Substitutions in a minibinder against a Rhodospirillales STAS domain-containing protein

The starting design was a 93-residue minibinder that lay against a mostly helical face of its target, a STAS domain-containing protein from Rhodospirillales. However plausible they seem, the structures and binding effects described here were computed, not measured.

Target sequence: MDYAFTTIEGCDGILLSGRCTYEDGTRFHDMLRDWDFAASPKVPIDLRFVTFIDSAAIGMMFILANRCREAGGHIIASGAAPHILRALRRAALDRYMEFR

Starting design: GPYPDSELTPSERRQVDRDIKQGDDDDDDEGDYAKLSDETLKVKLLHAEGIAMYLDALLSRASPEFRKKYRKFIKKFKRKARKIRRVLRRNAQ

The predicted pose of the binder on its target:
Amino acid sequence: MDYAFTTIEGCDGILLSGRCTYEDGTRFHDMLRDWDFAASPKVPIDLRFVTFIDSAAIGMMFILANRCREAGGHIIASGAAPHILRALRRAALDRYMEFR
Amino acid sequence: GPYPDSELTPSERRQVDRDIKQGDDDDDDEGDYAKLSDETLKVKLLHAEGIAMYLDALLSRASPEFRKKYRKFIKKFKRKARKIRRVLRRNAQ
């Protein structure tokens, strides 16, 4: 998994790419550490380039969503391929972030 | 969706089982955690909390059979997270 902090539709956001798995725990930790949750109430996340996601990585997405909500914000995740979106919706992650 | 609200496909179930096994490493003792760096502990905490949250969410939509199989792992990963948090708190003192 790679991540980049970038501008998405006029807001500071996160671009995720590649395979998001258990092996990406350090990358996810670094991303959570470096993101300023207090700076923006809306967090756009671009999922267009995510090719695979496992249950551990979905769990880390729950942690990200919870951290955003604790800071008074919310996530807008966009562009997930059908198989990625199905995995996220099956885990009920759509109760914790908006999918576009 | 194309699946019952409460069930994974066989492939998805195998993936969940592999991820549980990966996250269920050999060292649950606080004494062993005390030997690790805070950065390593924070990654282990992220995994344990994440898997517990994922399984909690799945159980909210699960059949009784699925819930019976995976509930014990939620408790296990929550205990693991609590142990790691205690060690991190001690290290911060």
């Amino acid at each position: 998994m790679d991540y980049a902090f970038t501008t998405i539709e006029g807001c500071d956001g996160i671009l995720l790419s590649g395979r998001c798995t258990y092996e990406d725990g350090t990358r996810f930790h670094d991303m959570l550490r470096d993101w300023d949750f207090a700076a923006s109430p809306k967090v756009p996340i671009d999922l267009r380039f995510v090719t695979f996601i496992d249950s551990a990585a979905i769990g880390m997405m729950f942690i990200l969503a919870n951290r955003c909500r604790e800071a008074g914000g919310h996530i807008i995740a966009s562009g997930a391929a059908p198989h990625i979106l199905r995995a996220l919706r099956r885990a009920a992650l759509d109760r914790y972030m908006e999918f576009r | 969706g194309p699946y019952p609200d409460s069930e994974l496909t066989p492939s998805e179930r195998r993936q969940v089982d592999r991820d549980i096994k990966q996250g269920d490493d050999d060292d649950d003792d606080e004494g062993d955690y005390a030997k690790l760096s805070d950065e390593t502990l924070k990654v282990k905490l992220l995994h344990a909390e994440g898997i517990a949250m994922y399984l909690d969410a799945l159980l909210s939509r699960a059949s009784p059979e699925f819930r019976k199989k995976y509930r014990k792992f939620i408790k296990k990963f929550k205990r693991k997270a609590r142990k790691i948090r205690r060690v991190l708190r001690r290290n911060a003192q």

The binder's third helix made most of the interface, running from target G25 and H29, past F62 and I63, to R90 and A91. Its first helix reached target R90, D54 and S55, and the following loop touched target Y22. Each trial was compared with the parent sequence, meaning the best design up to that point.

Trial 1 made E65K in the binder's fourth helix, where the glutamate had no lasting contact with the target. It was predicted to be neutral and was not kept. The lysine also stayed clear of the target, which probably explains why the charge reversal mattered little.

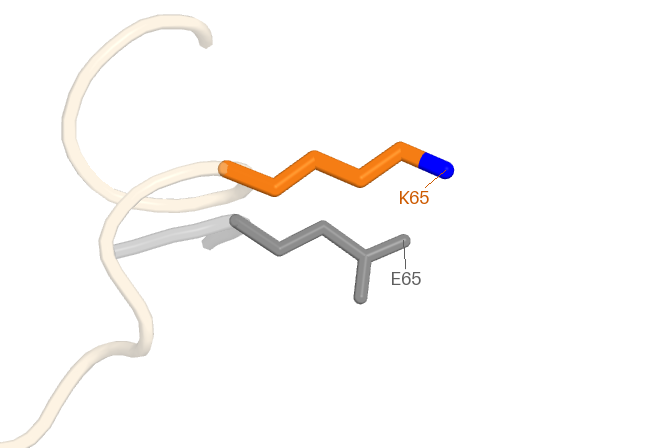
E65K, with no target residue near enough to draw; close-ups show the old side chain in gray, the new one in orange and target residues in blue. Throughout, dashed lines are the polar contacts of just the one model drawn; a bond that most other predictions lack is treated as absent in the text.

Trial 2, E12I, replaced a first-helix glutamate that lay against target R90 and formed a salt bridge with it. The substitution was expected to hurt severely and was discarded. Isoleucine still touched R90 but could not pair with its charge, suggesting that the salt bridge was the valuable part.

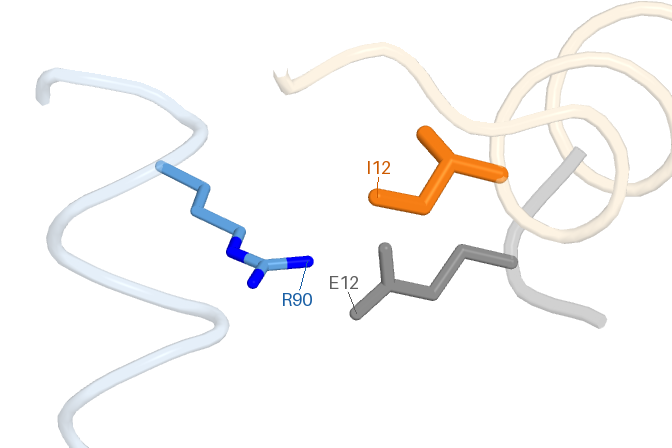
E12I beside target R90.

In trial 3, E49R changed a third-helix residue that only grazed target I63. By the model, the variant was about as likely to bind as the parent sequence, which stayed in place. Arginine merely brushed target I63 and N66, apparently too peripheral to matter.

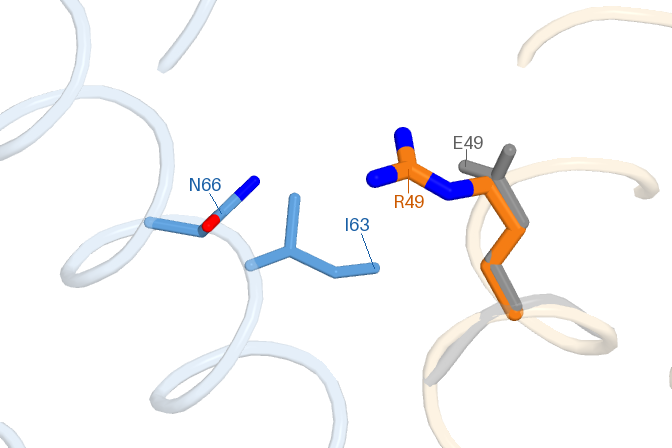
E49R with target I63 and N66.

Trial 4 made M53F, where the third-helix methionine rested on target F62. This was predicted to be neutral and was not adopted. The ring kept F62 and added target I63 and N66, so broader contact alone brought no predicted gain.

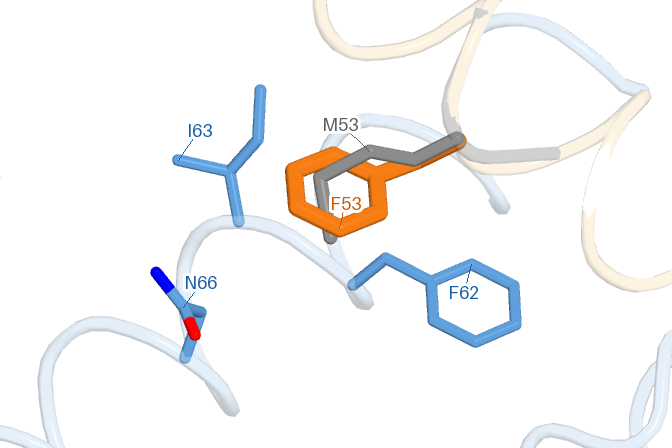
M53F with target F62, I63 and N66.

Trial 5 combined L46Y+R61E in the third helix. Binder L46 sat among target F28, H29, M60 and I63, while binder R61 hydrogen-bonded to the backbone of target R89, near the like charge of R95. The pair was predicted to be deleterious and was dropped. The tyrosine reached target L32 and hydrogen-bonded to H29 but left M60, and the glutamate made no stable contact. Binder H47 also lost its hydrogen bond to the backbone of target Y22. A bulky polar ring may have unsettled the hydrophobic patch, but the two substitutions were not tested separately.

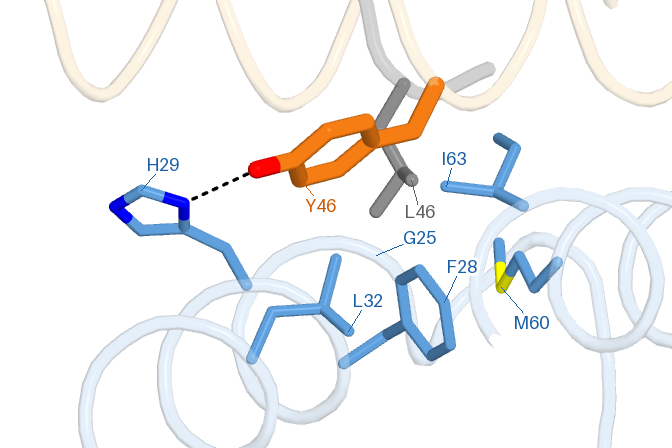
L46Y among target G25, F28, H29, L32, M60 and I63.

Trial 6, H47W, altered the third-helix histidine that touched target Y22 and G25 and hydrogen-bonded to the Y22 backbone. It was expected neither to help nor to hurt, and histidine stayed. Tryptophan lay against target Y22 and A56 without that bond. Extra packing by binder M53 and Y54 may have offset the losses.

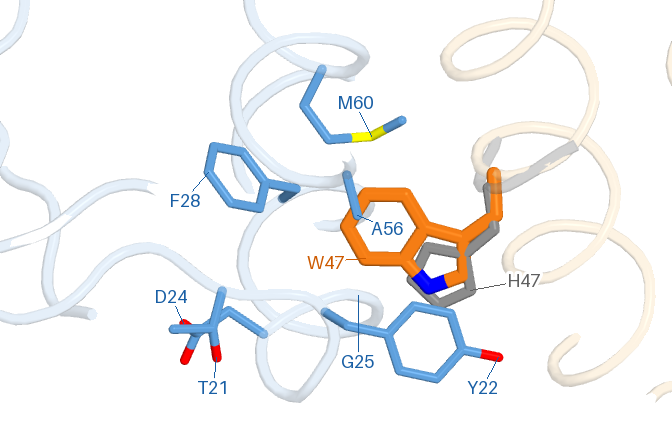
H47W with nearby target residues, including Y22, G25, A56 and M60.

Trial 7 paired G23P+H47R, changing the same histidine and a binder loop glycine that skimmed target Y22. The combination was predicted to be neutral and was set aside. Proline had no persistent contact, while arginine preserved both the packing and the backbone bond with target Y22, perhaps enough to stand in for histidine here.

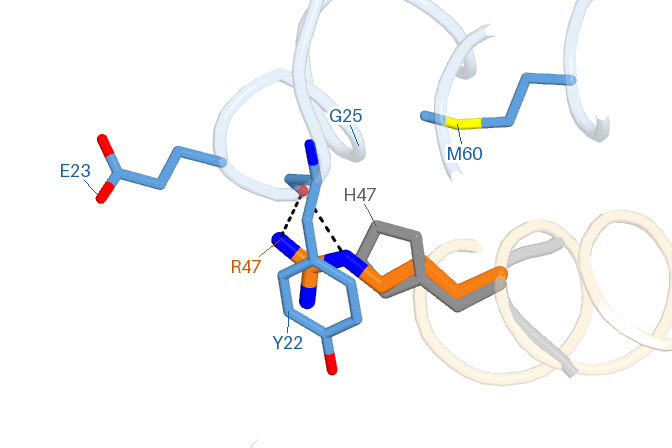
H47R with target Y22, E23, G25 and M60.

Trial 8 made G23D alone, at that glycine on the fringe of target Y22. It was predicted to be beneficial and became part of the parent sequence. The aspartate had no steady partner, so direct contacts do not explain the result. Binder Q15 gained a hydrogen bond to the backbone of target S55 as binder D19 lost its own and moved away from target D54. The altered loop may have eased repulsion between those two acids.

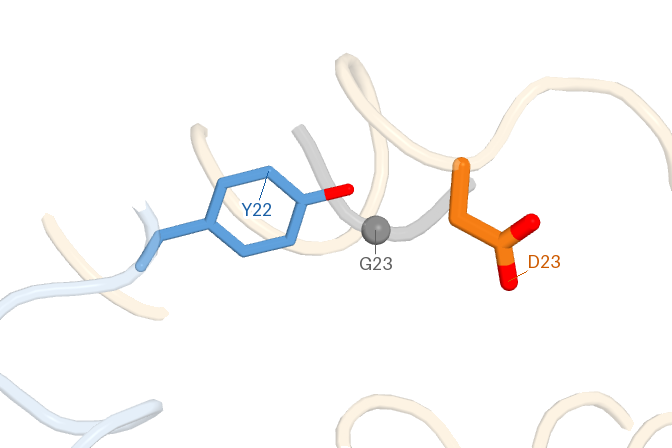
G23D near target Y22.

Trial 9 tested E12L+L58A. Binder E12 held the salt bridge to target R90, and L58, in the third helix, lightly touched target R90 and A91. The variant was less likely to bind, by the model, and was rejected. The new leucine only grazed those two residues, while alanine settled against A91. Loss of the salt bridge would fit the E12I result, although L58A may also have had an effect.

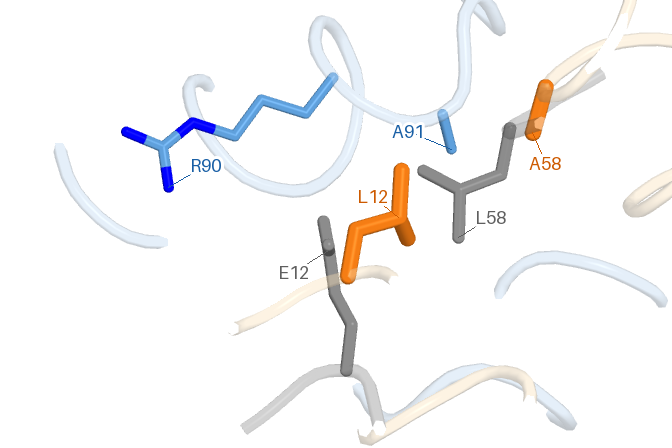
E12L+L58A with target R90 and A91.

In trial 10, E39K replaced a third-helix glutamate that hydrogen-bonded to target H29. The change was predicted to be neutral and was not retained. Lysine leaned on H29 and formed a salt bridge with target D30, but it also approached target R33, so attraction and repulsion may have cancelled.

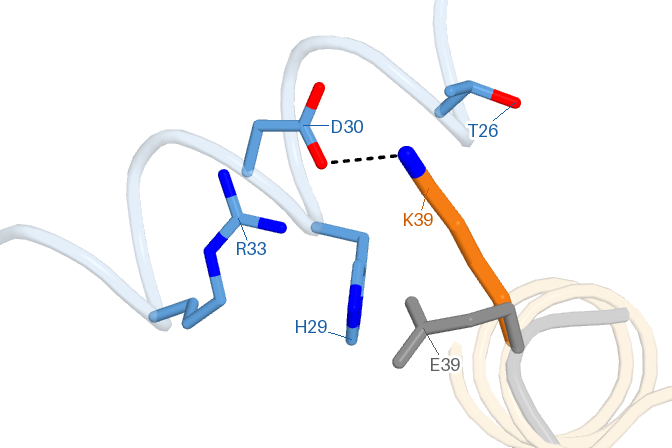
E39K with target T26, H29, D30 and R33.

Trial 11, M53H, returned to the methionine on target F62. It was expected to make little difference, and methionine remained. Histidine maintained the F62 contact, as phenylalanine had, which suggests that several fairly large side chains can serve there.

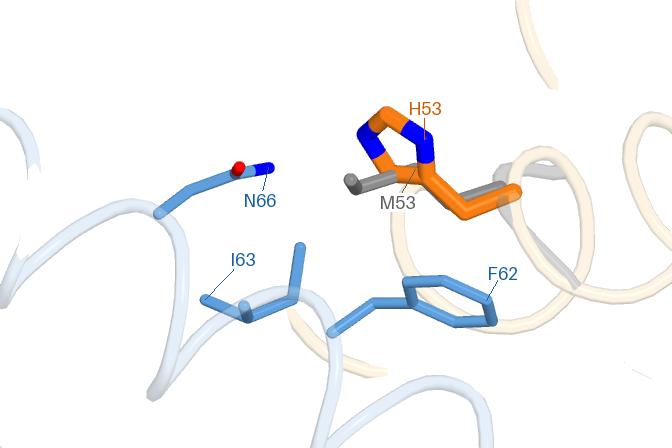
M53H with target F62, I63 and N66.

Trial 12 introduced D19Y+I51K. In the first helix, binder D19 hydrogen-bonded to target S55, and in the third, I51 rested on target A56. The pair was expected to help, and both substitutions joined G23D in the parent sequence. Tyrosine spread across target Y22, S55 and A56, while lysine just reached Y22. Binder Y54 gained a hydrogen bond to target S55, and binder E49 and M53 closed onto target I63. The aromatic ring plausibly covered this patch better than a short acid, though neither substitution can be credited alone.

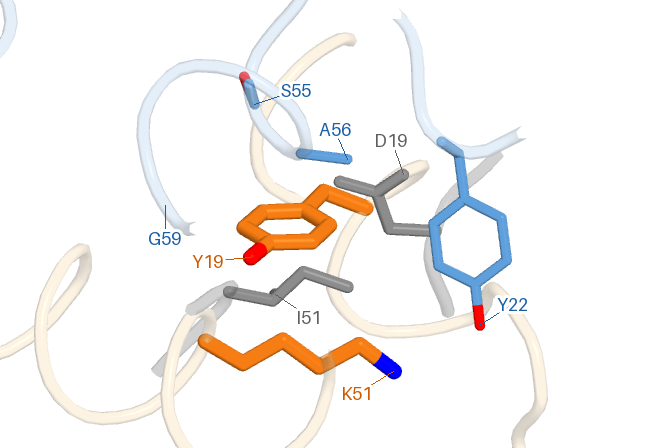
D19Y+I51K with target Y22, S55, A56 and G59.

Trial 13 made H47K. In this parent sequence, the histidine touched target Y22 and M60 and still bonded to the Y22 backbone. The substitution was predicted to be strongly deleterious and was discarded. Lysine kept both Y22 interactions but lost M60. A compact charge may be poorly tolerated beside this hydrophobic surface, where the flat groups of tryptophan and arginine had been accommodated. Those were tested in an earlier parent sequence, however, so the explanation is tentative.

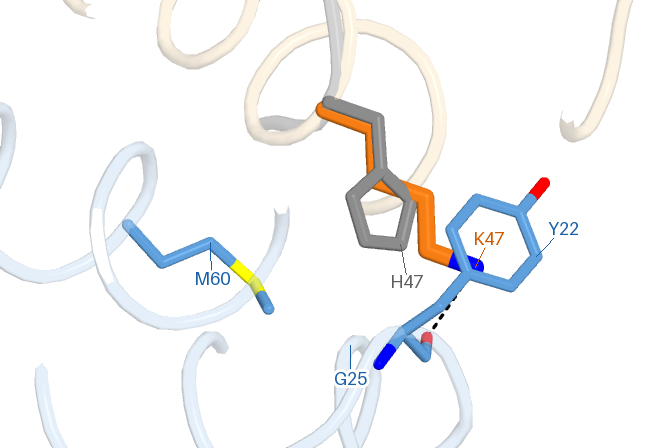
H47K with target Y22, G25 and M60.

Trial 14 combined K42R+Y54Q in the third helix. Binder K42 lay against target H29, while binder Y54 contacted target S55, I58, F62 and A91 and hydrogen-bonded to S55. By the model, this variant was far less likely to bind, and it was dropped. Arginine retained H29, but glutamine kept only I58 and F62. The salt bridge from binder E12 to target R90 also disappeared. Removal of the tyrosine ring seems the likelier cause, although no variant isolated it.

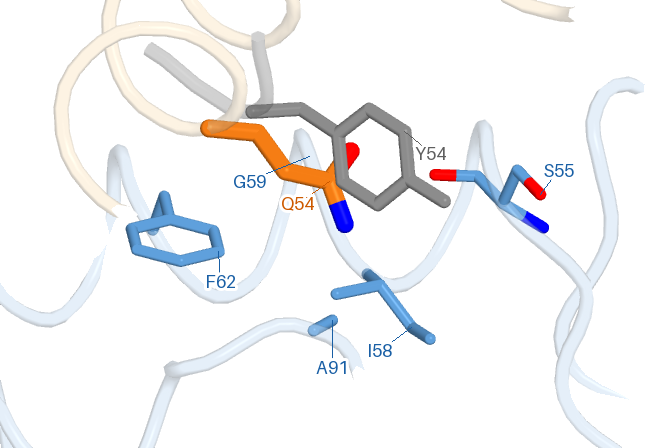
Y54Q with target S55, I58, G59, F62 and A91.

Trial 15, Y3F, changed a residue in the binder's N-terminal loop that had no sustained target contact. It was predicted to be neutral and was not carried forward. Phenylalanine likewise stayed off the interface, so the missing hydroxyl was presumably unimportant.

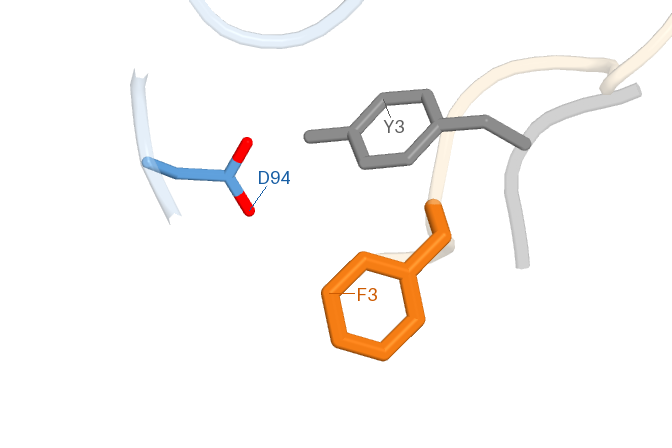
Y3F with target D94, the old binder superimposed on the new pose.

Trial 16 made T9D at a binder loop residue in faint contact with target R90. It was expected neither to help nor to hurt, leaving the parent sequence unchanged. Aspartate also only brushed R90 and formed no salt bridge, probably because it was poorly placed for one.

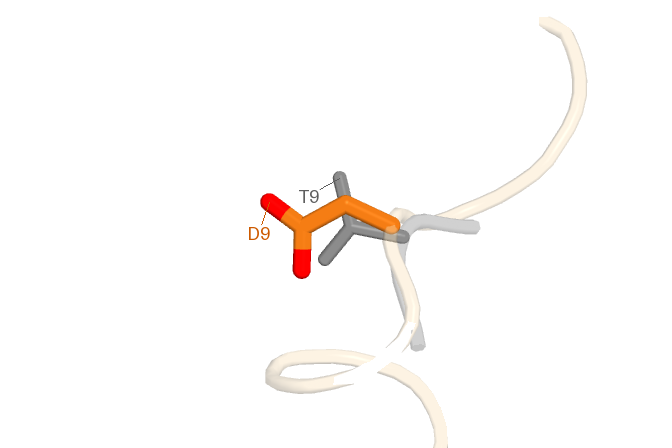
T9D, with no target residue close enough to draw.

The best design overall was that of trial 12, carrying D19Y+G23D+I51K. It was more likely to bind than the starting design, by the model, and its interface was predicted with confidence.

Final design: GPYPDSELTPSERRQVDRYIKQDDDDDDDEGDYAKLSDETLKVKLLHAEGKAMYLDALLSRASPEFRKKYRKFIKKFKRKARKIRRVLRRNAQ

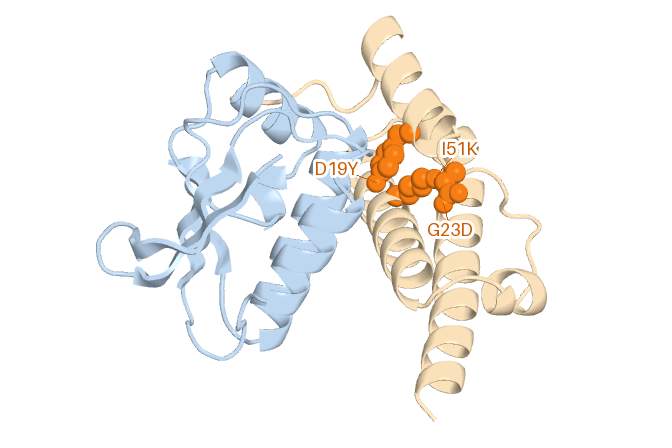
The final complex, with the target in pale blue, the binder in pale orange and the side chains changed by D19Y+G23D+I51K as orange spheres.

For this target, the predictions favored a binder helix covering the hydrophobic surface formed by target F28, I58, M60, F62 and I63. On the binder, that meant leucine at 46, a flat side chain such as histidine at 47 against target Y22, and tyrosine at 54 for both packing and a hydrogen bond to target S55. They also favored glutamate at binder position 12 to pair with target R90, aspartate at loop position 23, and tyrosine at 19 over target Y22, S55 and A56, accompanied by lysine at 51. The evidence for binder positions 19, 46, 51 and 54 came only from paired substitutions. Binder position 53 accepted methionine, phenylalanine or histidine, and positions 3, 9, 39, 49 and 65 tolerated the substitutions tried. The predictions argued against an aliphatic residue at 12, lysine at 47, and the combinations L46Y+R61E and K42R+Y54Q.